# Editing a minibinder against RidA, one question at a time

The target is the enamine deaminase RidA from Actinomycetes, and the binder is a 70-residue minibinder.

Target sequence: MGPYSTAIRSNGFVHLSGQGGLDPATGERVPGGIQAETMQTVANIEALLGRAGLSLMDLVSVTCYLVDLGEWEMMNRAYSTALGDARPVRTAVGVSALPFGLRLEMTAIADAAR

Starting binder sequence: MRFRRRLRRMLERAEELFADVLTEEDKEEFRRKARELVENADPRRSRLMVPLVLRILPPLRVPPSPEDLQ

Structure prediction before any mutation:
Amino acid sequence: MGPYSTAIRSNGFVHLSGQGGLDPATGERVPGGIQAETMQTVANIEALLGRAGLSLMDLVSVTCYLVDLGEWEMMNRAYSTALGDARPVRTAVGVSALPFGLRLEMTAIADAAR
Amino acid sequence: MRFRRRLRRMLERAEELFADVLTEEDKEEFRRKARELVENADPRRSRLMVPLVLRILPPLRVPPSPEDLQ
Repeated sequence: MGPYSTAIRSNGFVHLSGQGGLDPATGERVPGGIQAETMQTVANIEALLGRAGLSLMDLVSVTCYLVDLGEWEMMNRAYSTALGDARPVRTAVGVSALPFGLRLEMTAIADAAR
Repeated sequence: MRFRRRLRRMLERAEELFADVLTEEDKEEFRRKARELVENADPRRSRLMVPLVLRILPPLRVPPSPEDLQ
């Protein structure tokens, strides 16, 4: 575990550390490209929220970091599939690199004040 | 919206999402597993959806990137 918290609850919000398409059982990047990584990233976020008693419907903000913005449309389709009816605000930006050779990383904030 | 209906919809969209990298045999196996997953779904035990969908996907092949083809 790195030198930071995976999730912090403060002032009615849960702030999640950046999540990527790493298999929670092995810690390795999932195969299948940007769409598989996107699905796994959202799965990891959902699991963290579940530990706090929350669901994807409680998300209020998501930032997506992509190594290749040319993959944005493919990422967006997988993101939409995984989020279902959840509709947080979103920013997507390109970056030069991500840890573990990831194509995508997402940070997220959820509203826990219910 | 009912949990089973939402799960079924997500499974259908997931099949479409990965259609280009699944063989017809993979699609048939995915559909069989998806029917079982929906039939056995119990939101009282867990409300997680995305991990359930990922558990039944067959191993995905990554096609060569445009960079690999240059």

Every structure and every outcome below is computed, not measured, so read each statement about binding as a prediction.

## R9N, A14S and L48H

Problem: The starting design is the first working design. A variant makes three edits: R9N and A14S on helix 1, and L48H in a loop. One removes a positive charge, one adds a small hydroxyl, and one swaps a greasy side chain for a polar ring. Does the binder gain or lose?

Solution: It loses; the modelled interaction gets weaker, and the working design stays as it was. Before the edits, L48 packs against the target's E46 and A47, while R9 and A14 only graze the target's D85 and T81. Afterwards, the model cannot place any of the three new residues reliably. Losing leucine's nonpolar surface may matter, but the edits come together, so none can be singled out.

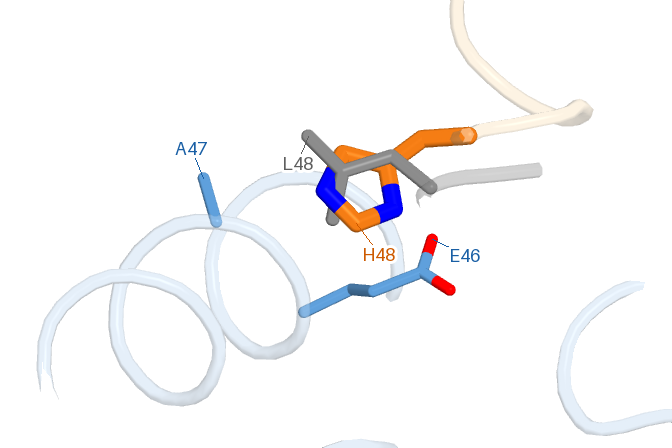
Close-up of L48H, with the old side chain in gray, the new one in orange and the target's E46 and A47 in blue. In every panel, a dashed line is a polar contact in that particular model; the text follows the consensus of the predictions, so the two can differ.

## L17I, F18M and M49Y

Problem: Now the edits are L17I and F18M, neighbors on helix 1, and M49Y at the start of helix 3. All the new side chains are largely nonpolar, but their shapes differ. Is keeping the greasy character enough?

Solution: Not here: this variant is predicted to destabilize the complex, and it is dropped. In the working design, L17 packs against the target's Q35, M39, R77 and A78, F18 covers the target's Q35, A36 and M39, and the backbone of M49 hydrogen-bonds to the target's E46. None of the replacements settles into a dependable position. Side-chain shape may count as well as polarity, though the trial cannot say at which position.

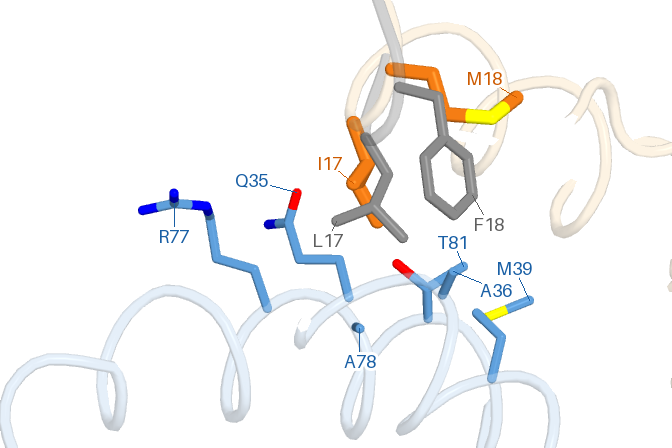
Close-up of L17I and F18M, laid onto the earlier design's pose, with the target's Q35, A36, M39, R77, A78 and T81.

## L48Y

Problem: L48 is edited alone this time, to tyrosine. The loop residue gains an aromatic ring and a hydroxyl. Does the extra size help?

Solution: The modelled interaction gets much weaker, so L48 stays. Leucine packs against the target's E46 and A47, and the model gives no trustworthy placement for the tyrosine. The bulkier ring may suit these surroundings poorly, but without a clear pose that remains a guess.

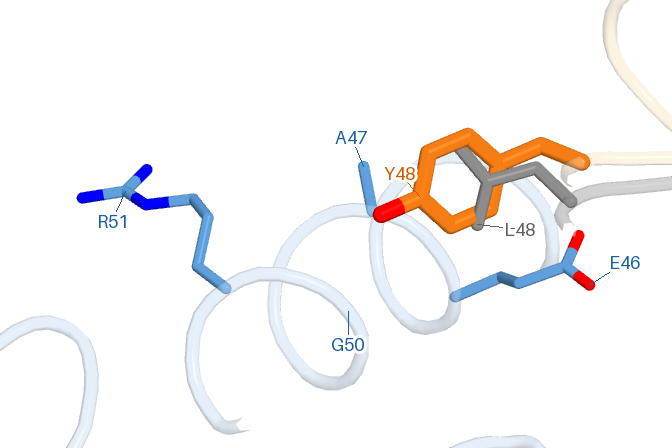
Close-up of L48Y, with the target's E46, A47, G50 and R51.

## L54V

Problem: L54 sits on helix 3. The edit to valine keeps the side chain nonpolar but makes it smaller. Should less bulk mean less binding?

Solution: This variant is predicted to stabilize the complex, and V54 is carried forward. Leucine packs against the target's M39 and Q40; valine keeps both and adds the target's A43. Nearby, the binder's V50 also picks up the target's V42. A plausible inference is that the smaller side chain allows broader nonpolar contact around it.

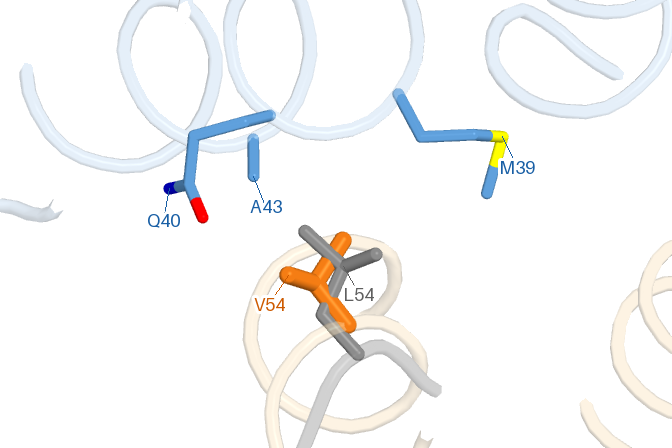
Close-up of L54V, with the target's M39, Q40 and A43.

## R13K

Problem: On helix 1, R13 becomes lysine. The positive charge stays, but the side-chain end group is smaller and can form fewer hydrogen bonds. What does that do?

Solution: The modelled interaction gets stronger, and K13 joins the working design. The contacts would suggest the opposite. Arginine's side chain hydrogen-bonds to the target's S80, to both its side chain and its backbone, and packs against the target's T81; lysine keeps only the packing on T81. The contacts therefore don't explain the gain.

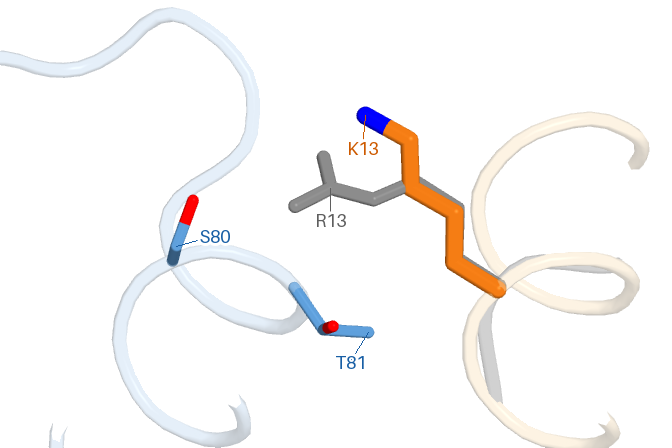
Close-up of R13K, with the target's S80 and T81.

## R6K

Problem: The same kind of swap is made nearer the start of helix 1, at R6. Does it repeat the effect seen at position 13?

Solution: No, the prediction is essentially unchanged, and R6 is kept. Arginine makes no steady contact with the target, whereas lysine forms a salt bridge with the target's D85. A charge pair exposed to water can be worth little, which may be why the new contact brings no visible gain.

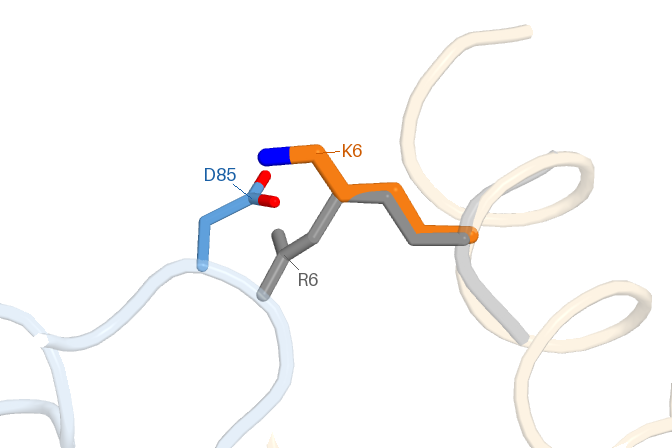
Close-up of R6K, with the target's D85.

## L48A

Problem: Back in the loop, L48 is cut down to alanine. It is still nonpolar, but much smaller. Can the position do without its bulk?

Solution: The variant is predicted to destabilize the complex, and leucine stays. It packs against the target's E46 and A47, while alanine reaches only E46. The likely reason is lost nonpolar surface.

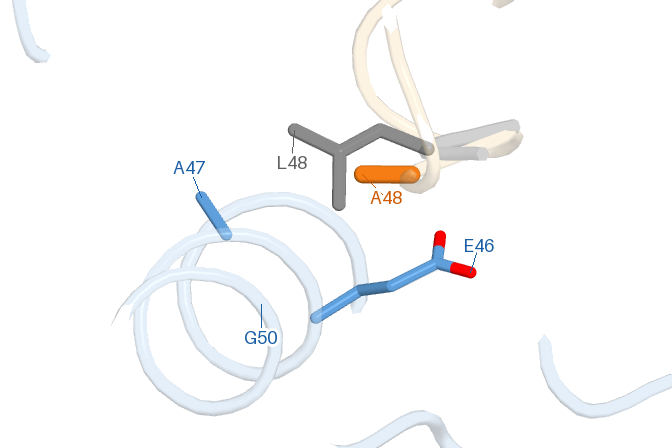
Close-up of L48A, with the target's E46, A47 and G50.

## V54M

Problem: Position 54 on helix 3 now holds valine. Methionine is longer and more flexible, yet still nonpolar. Is there any advantage in the added length?

Solution: None appears; the modelled interaction holds level, and V54 remains. Methionine keeps the packing on the target's M39 and Q40 but gives up A43. Since losing A43 carries no visible cost, that contact is probably not decisive by itself. Both side chains are nonpolar, which may be why the position accepts either.

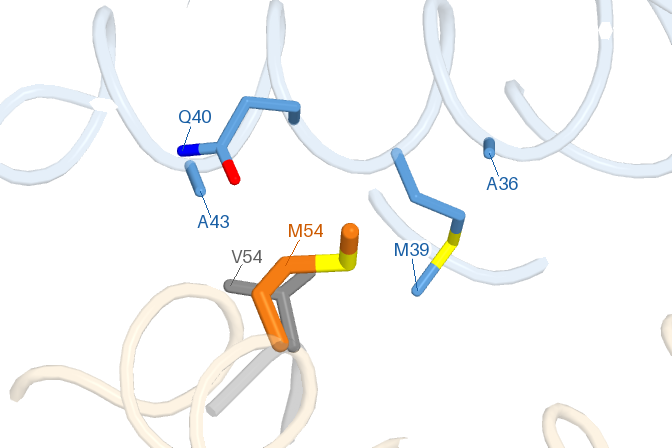
Close-up of V54M, with the target's A36, M39, Q40 and A43.

## A14V

Problem: A14, on helix 1, becomes valine, a modest increase in nonpolar surface. Does the target side have a use for it?

Solution: It seems so: the modelled interaction gets stronger, and V14 is carried forward. Alanine lightly touches the target's T81; valine does the same and also brushes the target's M39. Against that, the binder's K13 loses its packing on T81. The added nonpolar surface may outweigh that loss, though the new contacts are slight.

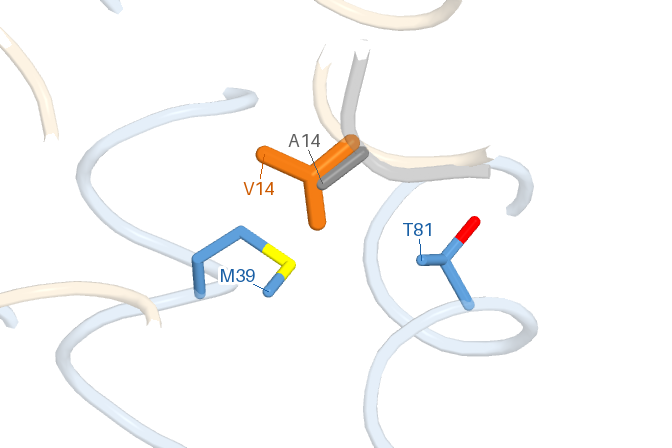
Close-up of A14V, with the target's M39 and T81.

## L48Y on the updated design

Problem: The working design now carries V54, K13 and V14. With those in place, L48Y is tried again by itself. Does the new background change the answer?

Solution: It does not; the variant is predicted to destabilize the complex strongly, and L48 stays. This time the tyrosine does have a clear position, packing against the target's E46 and G50 where leucine packs against E46 and A47. That modest shift does not explain so large a drop.

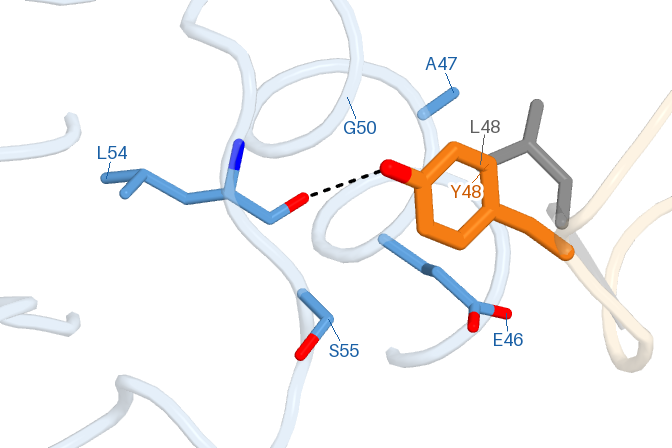
Close-up of L48Y on the updated design, with the target's E46, A47, G50, L54 and S55.

## M49R

Problem: M49 begins helix 3, close to the target's acidic E46. Arginine brings a positive charge. Does the attraction pay?

Solution: Far from it: the modelled interaction gets much weaker, and M49 is kept. In the working design, M49 is held by a hydrogen bond from its backbone to E46. With arginine, the model no longer finds a reliable placement. Opposite charge evidently does not rescue this edit, and replacing a nonpolar side chain with a charged one may itself be the problem.

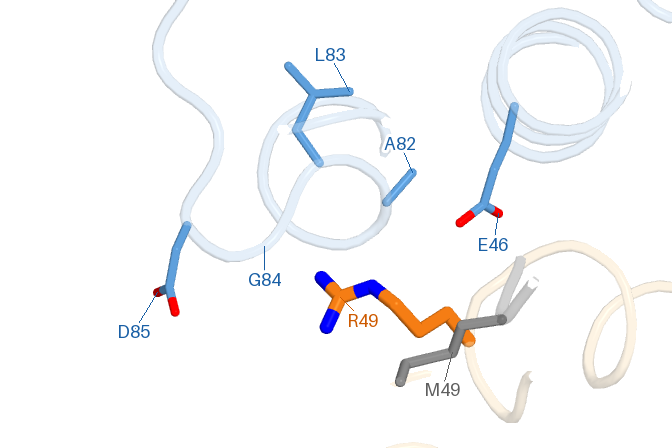
Close-up of M49R, with the target's E46, A82, L83, G84 and D85.

## F18L

Problem: F18, on helix 1, is changed to leucine, which is nonpolar but lacks the aromatic ring. Is greasy enough at this position?

Solution: The variant is predicted to destabilize the complex by a wide margin, and phenylalanine stays. It packs against the target's Q35, A36 and M39, but leucine keeps only Q35. The neighboring L17 also loses M39, while its backbone gains a hydrogen bond to Q35. The missing aromatic surface is the likely cause.

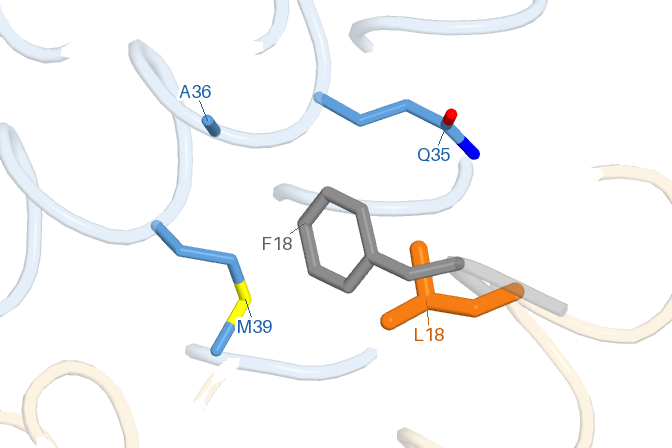
Close-up of F18L, with the target's Q35, A36 and M39.

## P51Q

Problem: P51 lies on helix 3. Glutamine offers a polar side chain able to form hydrogen bonds. Does it improve on proline?

Solution: The outcome is about even, so P51 is retained. Proline packs against the target's A43 and E46. Glutamine packs against A43 and A47 and hydrogen-bonds to E46 through both its backbone and its side chain. Elsewhere, the binder's V50 packs against E46 and its D68 forms a salt bridge with the target's R103. Polar contacts often replace contacts with water, which may be why these additions bring no clear gain.

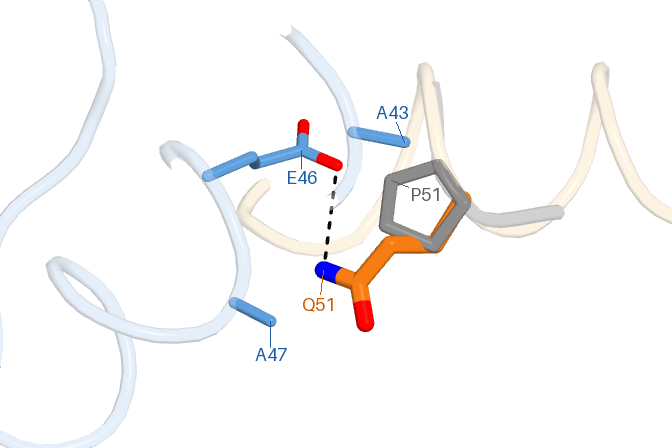
Close-up of P51Q, with the target's A43, E46 and A47.

## M10Q

Problem: M10, on helix 1, becomes glutamine, similar in length but polar. Can hydrogen bonding stand in for greasy contact?

Solution: Apparently not; the modelled interaction gets much weaker, and M10 stays. Methionine packs against the target's A82. Glutamine's side chain instead hydrogen-bonds to the backbone of the target's T81 and A82. The likely lesson is that this spot rewards nonpolar surface over polarity.

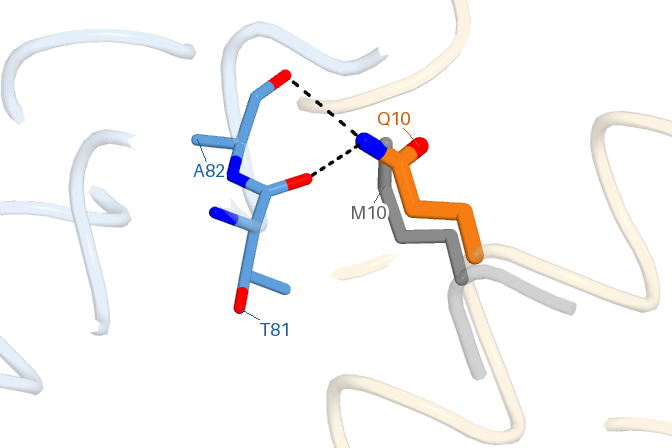
Close-up of M10Q, with the target's T81 and A82.

## L22M, L48Y and P51Q

Problem: Three edits arrive together: L22M in a loop, L48Y in another loop, and P51Q on helix 3. Two of them have already been tried alone. What does the combination do?

Solution: The combination is predicted to stabilize the complex, and all three edits are carried forward. Position 22 makes no steady contact with the target before or after. Y48 only grazes the target's E46 and G50, and Q51 makes the same contacts as when tried alone. Around them, the binder's R47 side chain hydrogen-bonds to the backbone of the target's G53, K13 packs on the target's T81 again, and L17 exchanges the target's Q35 and M39 for T81. L48Y alone is harmful and P51Q alone neutral, so the gain may depend on the combination, but L22M is never isolated and the cause stays open.

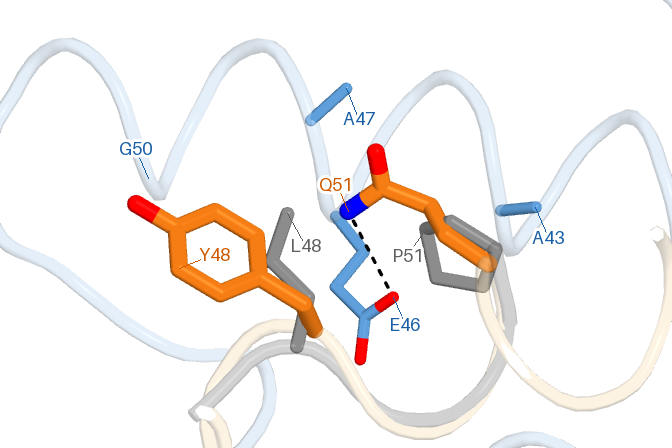
Close-up of P51Q and L48Y, with the target's A43, E46, A47 and G50.

## R9E

Problem: R9, on helix 1, becomes glutamate, reversing its charge. How much does that matter?

Solution: Hardly at all; the prediction stays level, and R9 is kept. Neither side chain makes a steady contact with the target, which probably explains the indifference.

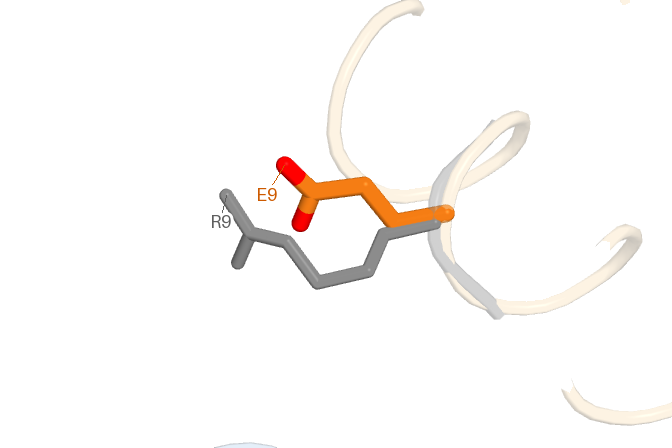
Close-up of R9E, where no target residue is close enough to be drawn.

## The best design and what this target wants

The best design overall is the one that combines R13K, A14V, L22M, L48Y, P51Q and L54V. Its modelled interaction is much stronger than the starting design's.

Final binder sequence: MRFRRRLRRMLEKVEELFADVMTEEDKEEFRRKARELVENADPRRSRYMVQLVVRILPPLRVPPSPEDLQ

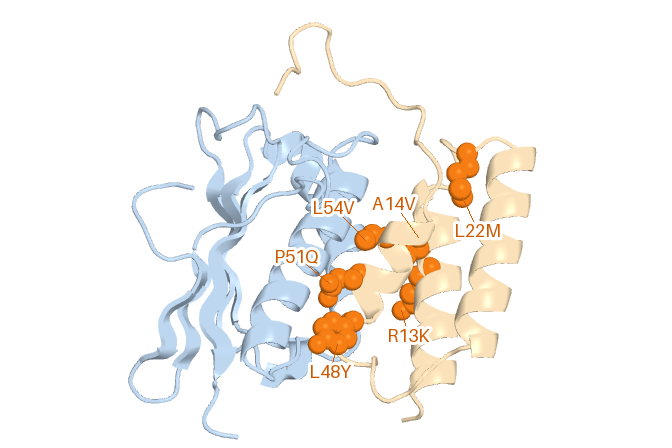
The whole final complex, with the target in pale blue, the binder in pale orange and the side chains that differ from the start as orange spheres.

The predictions favor a mostly nonpolar binder face. On helix 1, keep methionine at 10, against the target's T81 and A82, and an aromatic phenylalanine at 18, against Q35, A36 and M39. Leucine at 17 fits beside R77, A78 and T81, though its replacement is tested only alongside other edits. Valine is favored over alanine at 14, and lysine over arginine at 13.

On helix 3, position 54 wants a nonpolar side chain: valine does better than leucine, and methionine matches valine. V50 packs among the target's V42, A43, E46 and A82 but is never varied. M49 is best left alone, and arginine there is strongly disfavored. Position 51 accepts proline or glutamine.

Position 48 depends on its surroundings. Leucine beats alanine, and tyrosine fails alone yet belongs to the best design alongside Q51 and M22. Avoid polar or charged replacements at 10 and 49, and do not expect much from charge changes at 6 or 9. Above all, a new hydrogen bond or salt bridge is not in itself a sign of a better predicted binder.